Design review of a minibinder against a Thorarchaeota macro domain

The target is a macro domain-containing protein from a Thorarchaeota archaeon: MKVDAIVNAANSHLWMGSGVAGAIKSRGGQEIEEEAMRQGPIQPGGAVITTGGRLPASYVIHCAGMPPGGRADYDAVHSSVRAALRIASEHGLSSIAFPAIGAGVGGLSLSDSARAILTAVQSFAEHSGSVREIVVVGLTESSVETFDNLLDKLT

The starting design is a 91-residue minibinder: MEVNYKGRRIEIEKEVGEDYYVVKFKGEKEVLKELAKEIVEFLEERFDRVEKQQGPEKDGYMAVIDVFYDIDEEDEEDVEEAIKEFLELRQ

Predicted structure:
Amino acid sequence: MKVDAIVNAANSHLWMGSGVAGAIKSRGGQEIEEEAMRQGPIQPGGAVITTGGRLPASYVIHCAGMPPGGRADYDAVHSSVRAALRIASEHGLSSIAFPAIGAGVGGLSLSDSARAILTAVQSFAEHSGSVREIVVVGLTESSVETFDNLLDKLT
Amino acid sequence: MEVNYKGRRIEIEKEVGEDYYVVKFKGEKEVLKELAKEIVEFLEERFDRVEKQQGPEKDGYMAVIDVFYDIDEEDEEDVEEAIKEFLELRQ
């Protein structure tokens, strides 16, 4: 399984070390965090793109759904997904994989996270450019473990 | 709230979820880098998973420690007592 970009469940300062971000940094390398942090801080609801590092995906798109150590906001998750899809289209990407943004220590239920992601995808579909495949992983209680398993398959 | 760590004043904030506990420290960079390393080592001996993220913040530095525990065996008060014990021994 291969995607052009993997989405990071980021905080607004783009520090990586916990949850999905920790897994991406561990497998892809510190340069992903370094490139992300040079573009930050950003506001919750925003997104930035970086190298994929040692990941099989060409890029990581960092969706900021919350401040560091804080709570995720549904509208911020939704807006960050829309921002990520716009960035992917601008870069000519065809495929992108999303984790359950905001569902870990961010405090959104898996259903709220899924709804924020899927409604943002729906709203983007009328404006889609190159993006043709969107994968959403970890919509069950083991979202971080599921995403970590996906990363293993891609490497 | 403010506490002492090895003679230095640091700011502490907490957030609690169902099976996780988040503690945030704000202060000077070198103090917090040392604190974050030590508290992760201390807490990893007691709880299932402890994760750290940290970096510069506009007025200083911040360290965020996420503690995940087994709700069948522990609760938020166990984490609070461990953090209190850590800090009391390192004033």

The site is made mostly of target loops. One stretch carries H13, W15, G17, S18 and G19, a second runs from P68 to R71, and a third presents V105. The binder covers them with the face of a beta sheet, mainly strands 2 to 5. All structures and effects on binding here are computed, not measured, and may be mistaken. Each mutant is made from the working design, the best so far, and compared with it.

The first mutant combines K52->R, P56->D and F68->N. Binder K52 grazes target G17 and S18, binder P56 grazes H13 and W15, and binder F68 rests on V105. The modelled interface deteriorates, with no reliable pose. A polar amide is probably a poor partner for valine, though any of the three substitutions could be responsible.

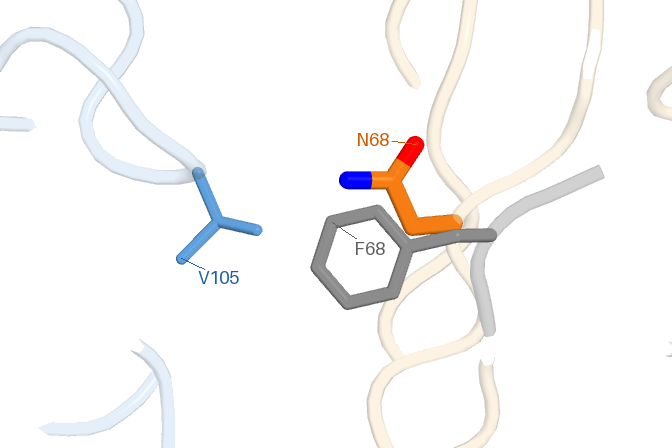
F68->N overlaid on the working design's pose by target V105, with the old side chain gray, the new one orange and target residues blue. Throughout, dashed lines are the polar contacts of just the one model drawn; the text follows the consensus of the predictions, so the two can differ.

Next come P56->L, M62->I and D66->T. Beside the light contacts of P56, binder M62 lies against target W15 and P68, while binder D66 hydrogen bonds to S18 and touches V105. The result is a poorer modelled interface and an uncertain placement. Beta-branched residues suit strands, but these two may lack the reach of methionine and the acceptor strength of aspartate.

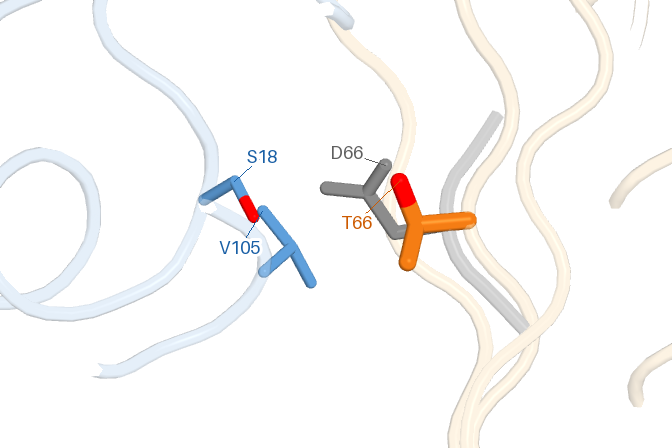
D66->T overlaid on the working pose, with target S18 and V105.

E15->L, V16->A and E51->Q alter the polar contacts. Binder E15 forms a salt bridge with target R71, which the backbone of binder V16 also hydrogen bonds. Binder E51 sits against target S18 and hydrogen bonds to it and to the G19 backbone. The modelled interface deteriorates, and no pose is trustworthy. Two carboxylates disappear together, so the cost of each is unclear.

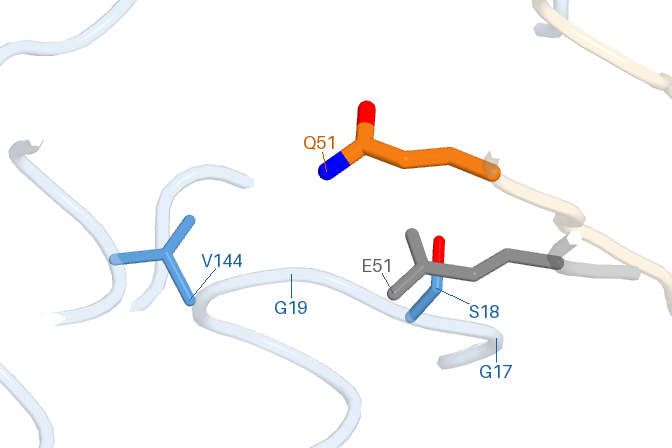
E51->Q with target G17, S18, G19 and V144.

Y20->F is paired with E51->M. Binder Y20 leans on target V105 and hydrogen bonds to its backbone and to R71, while E51 holds the S18 and G19 loop. This pair worsens the modelled interface and leaves the docking unsettled. Both substitutions keep bulk but remove oxygen atoms, suggesting that hydrogen bonding matters at one or both positions.

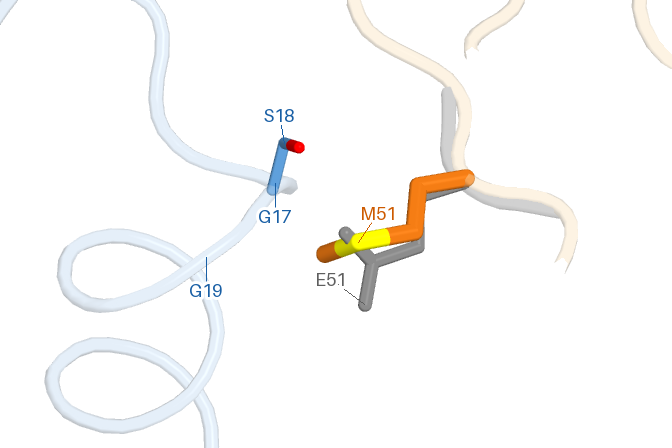
E51->M superposed on the working pose, with target G17, S18 and G19.

M62->L alone changes the binder side chain lying on target W15 and P68. The modelled interface deteriorates and loses its defined pose. Leucine is also hydrophobic, so shape is the likely issue: an unbranched, flexible methionine can adapt to two rings where a forked side chain may not.

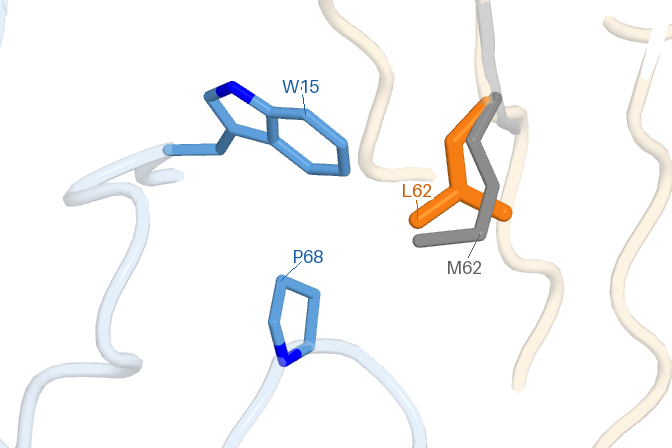
M62->L overlaid on the working pose, with target W15 and P68.

Another mutant carries E15->D, M62->F and V64->A. These affect the salt bridge to target R71, the packing on W15 and P68, and binder V64's contact with target P68 and G69. Again the modelled interface is worse, without a dependable pose. A rigid ring at 62 may fit badly and alanine may leave a gap, but neither effect is isolated.

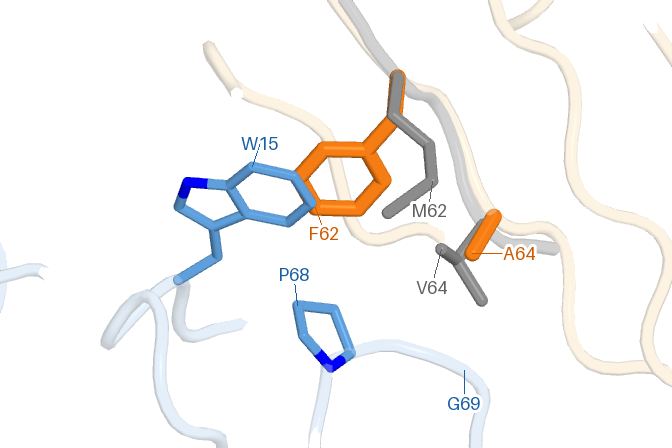
M62->F and V64->A on the working pose, with target W15, P68 and G69.

E51->Q is then tested by itself, at the binder glutamate that hydrogen bonds to target S18 and the G19 backbone. The modelled interface deteriorates, and the binder has no clear placement. Glutamine has nearly the same shape, so the charged carboxylate probably matters, as a strong acceptor for a serine hydroxyl and a backbone NH.

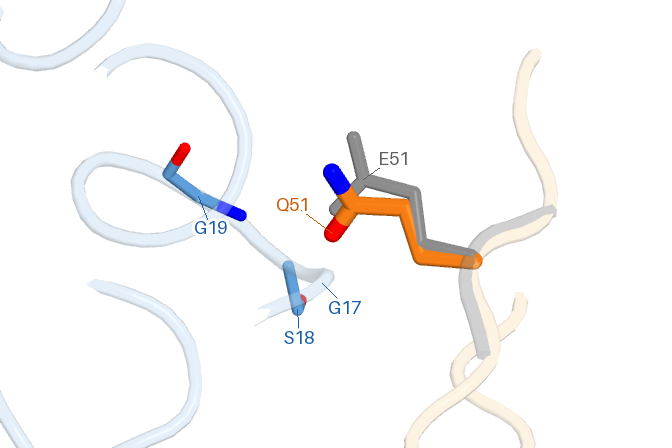
E51->Q superposed on the working pose, with target G17, S18 and G19.

Q54->E and P56->Y replace two binder residues that only brush target W15, with P56 also near H13. The outcome is a worse modelled interface with no convincing pose. Such faint contacts do not explain it, although losing proline could disturb the end of strand 4.

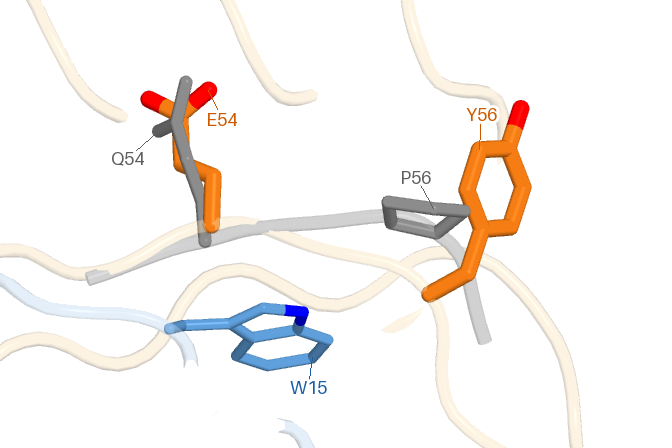
P56->Y and Q54->E overlaid on the working pose, with target W15.

E51->D, E57->R and V64->I come together. Binder E51 engages target S18 and G19, the binder loop residue E57 just reaches H13, and V64 covers target P68 and G69. The modelled interface deteriorates and the pose is unresolved. Aspartate may fall short of its partners, or isoleucine may crowd the target loop, and the arginine's part is unknown.

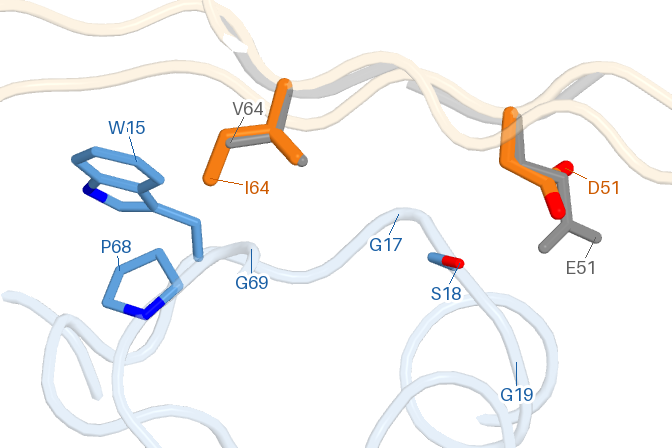
E51->D and V64->I on the working pose, with target W15, G17, S18, G19, P68 and G69.

E57->M is a single substitution at the binder loop position that skims target H13. The modelled interface improves greatly, and this becomes the working design. M57 packs against target H13, W15 and P68. Elsewhere, binder V22 gains contact with V105, and binder Q53 with W15 and G17. A flexible nonpolar chain probably suits this cluster of rings far better than a carboxylate that prefers water, and it seems to settle the whole sheet.

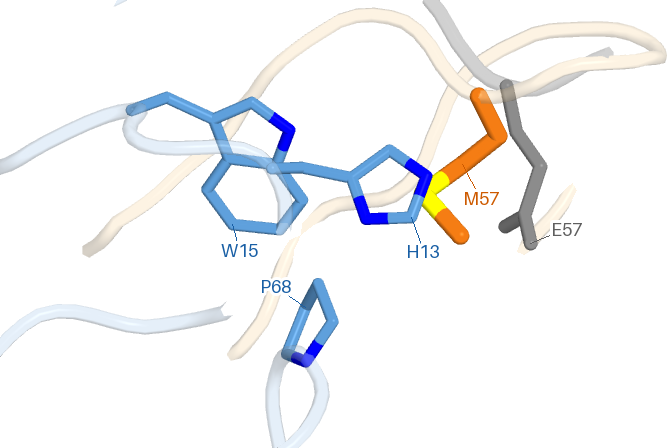
E57->M with target H13, W15 and P68.

M57->E is combined with I71->V. Binder M57 covers the three target rings, whereas binder I71, in a loop, has no stable contact with the target. The modelled interface deteriorates sharply and no reliable pose remains. This is the starting design with one conservative change, so the loss of methionine is the likely cause.

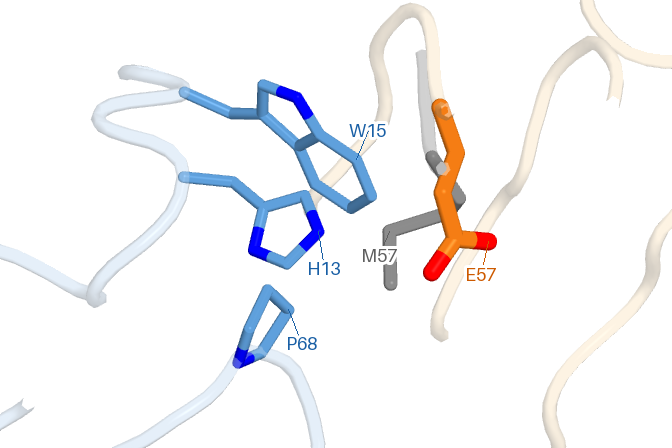
M57->E with target H13, W15 and P68.

The next set is E51->W, Q54->N and F68->L. Binder E51 now touches target S18 and hydrogen bonds to the G19 backbone, Q54 grazes W15, and binder F68 lies on V105. A much poorer modelled interface follows, with the placement in doubt. Tryptophan cannot supply glutamate's acceptors and may be too large here, while leucine may cover V105 less well.

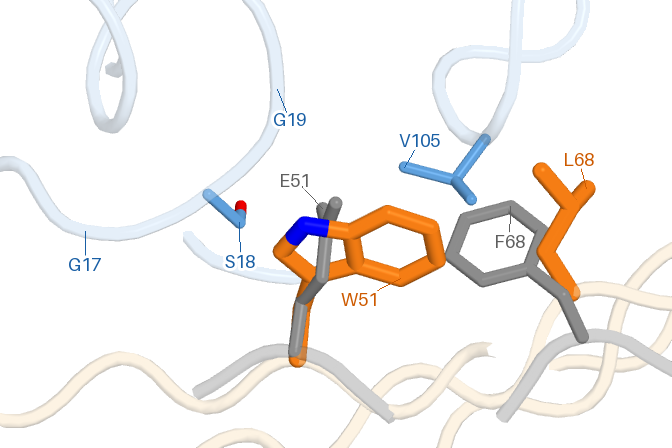
E51->W and F68->L overlaid on the working pose, with target G17, S18, G19 and V105.

F68->L also appears with G55->Y and P56->A. Binder G55 is in marginal contact with target W15. Binder P56 now makes a backbone hydrogen bond to W15 and rests on target M37, in a helix, and F68 still meets V105. The modelled interface deteriorates severely, with no credible pose. Replacing adjacent glycine and proline may reshape the backbone leading to M57, though F68->L could contribute too.

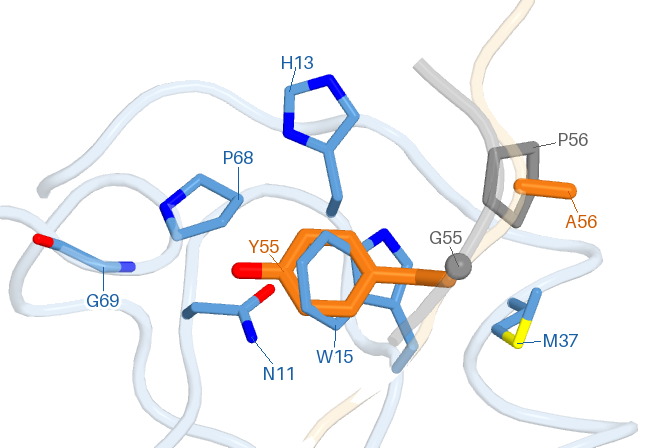
G55->Y and P56->A on the working pose, with target N11, H13, W15, M37, P68 and G69.

E15->N, K24->I and D66->E span three strands. Binder E15 has the salt bridge to target R71, binder K24 touches G69 and hydrogen bonds to its backbone, and binder D66 bonds to S18 beside V105. The modelled interface improves, and all three are carried forward. N15 now hydrogen bonds to the G69 backbone, I24 packs on G69, and E66 keeps both of aspartate's contacts, while binder Q53 loses a hydrogen bond to S18. Asparagine appears to take over lysine's polar role, with isoleucine covering the exposed glycine. No single substitution can be credited, but the salt bridge is dispensable in this combination.

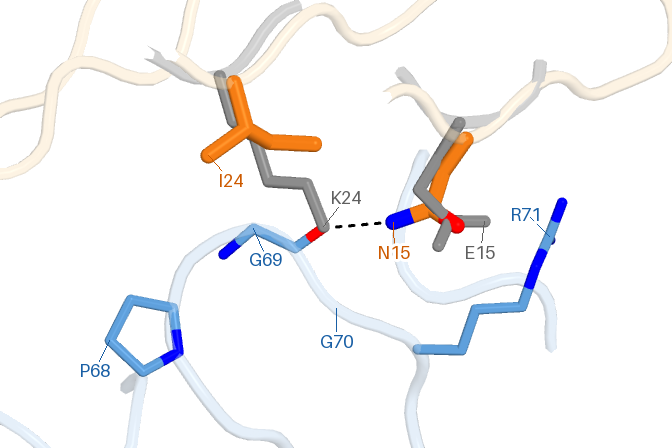
E15->N and K24->I with target P68, G69, G70 and R71.

Q53->L changes a binder residue that hydrogen bonds to target N11 and packs on W15 and G17. Here the modelled interface deteriorates. L53 touches W15 and M16 but gives up N11 and G17, and binder V64 loses its contact with W15. The branched side chain may sit awkwardly against this loop and disturb the packing around the tryptophan.

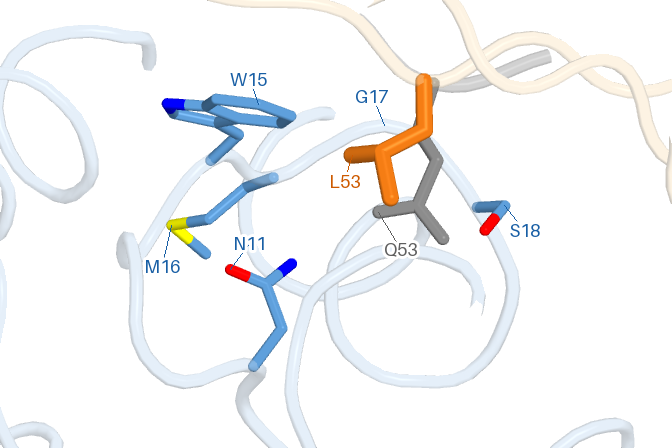
Q53->L with target N11, W15, M16, G17 and S18.

Q53->D is tried with L32->M. Binder Q53 contacts target N11, W15 and G17, while binder L32, in helix 1, has no lasting target contact. The modelled interface gets worse. D53 retains glutamine's contacts and adds a hydrogen bond to the G17 backbone, yet binder M57 comes away from H13 and W15, and V64 from W15. The extra bond may cost more valuable nonpolar packing, though L32->M could play a part.

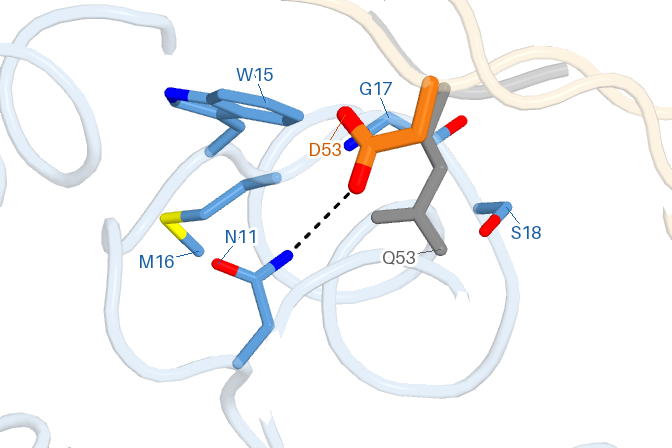
Q53->D with target N11, W15, M16, G17 and S18.

Q53->A is tried with K37->E. The same glutamine contacts are involved, and binder K37, in helix 1, makes no steady contact with the target. The modelled interface improves, and both substitutions enter the working design. A53 packs on target W15 and G17 without the N11 hydrogen bond, so losing that bond is unlikely to explain leucine's result by itself. A methyl group may let the loop lie close while M57 and V64 stay on W15. E37 also lacks steady target contact, but an indirect contribution cannot be excluded.

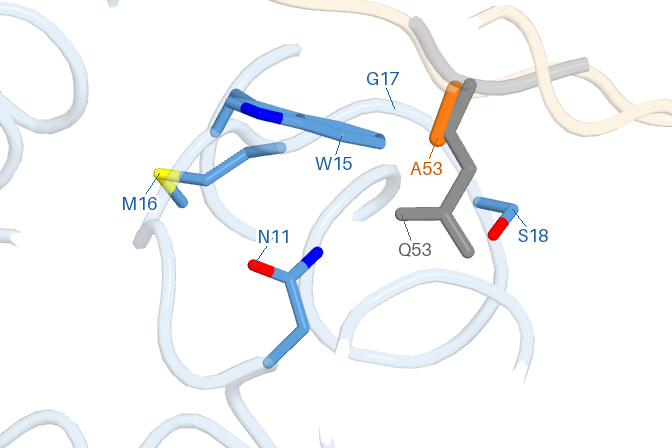
Q53->A with target N11, W15, M16, G17 and S18.

This mutant is the best design overall, with a confidently predicted interface far better than the starting one. It carries E15->N, K24->I, K37->E, Q53->A, E57->M and D66->E: MEVNYKGRRIEIEKNVGEDYYVVIFKGEKEVLKELAEEIVEFLEERFDRVEKAQGPMKDGYMAVIEVFYDIDEEDEEDVEEAIKEFLELRQ

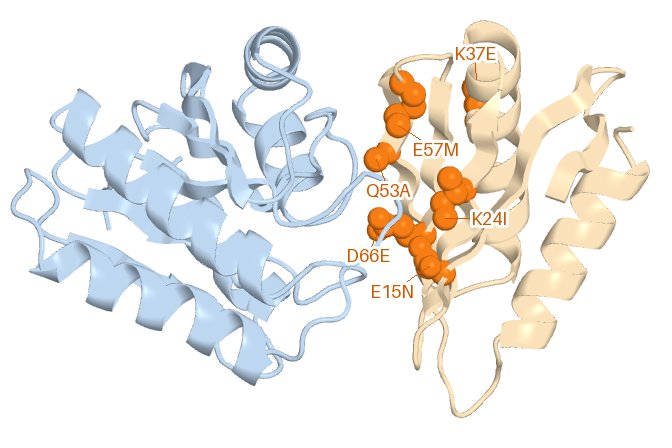
The whole final complex, with the target pale blue, the binder pale orange and the side chains that differ from the start as orange spheres.

The predictions favor flexible nonpolar cover over target H13, W15 and P68. Methionine at binder positions 57 and 62 has the clearest support, each from a single substitution. Around them, binder V64 and a small residue at 53 complete the packing on W15, and P56 adds a backbone hydrogen bond and contact with target M37. At the target's S18 and G19, the predictions favor acidic acceptors, with glutamate at binder 51 and, less certainly, at 66.

The rest of the preferred arrangement is supported only by contacts and combined substitutions. Binder Y20, V22 and F68 surround target V105 with nonpolar surface, binder Y20 and the V16 backbone hydrogen bond to target R71, and binder N15 and I24 meet target G69. The predictions argue against glutamate at binder 57, leucine at 53 or 62, and neutralizing 51, and they suggest caution in replacing G55, P56 or F68. Above all, they discourage adding a polar contact at the expense of packing on target W15.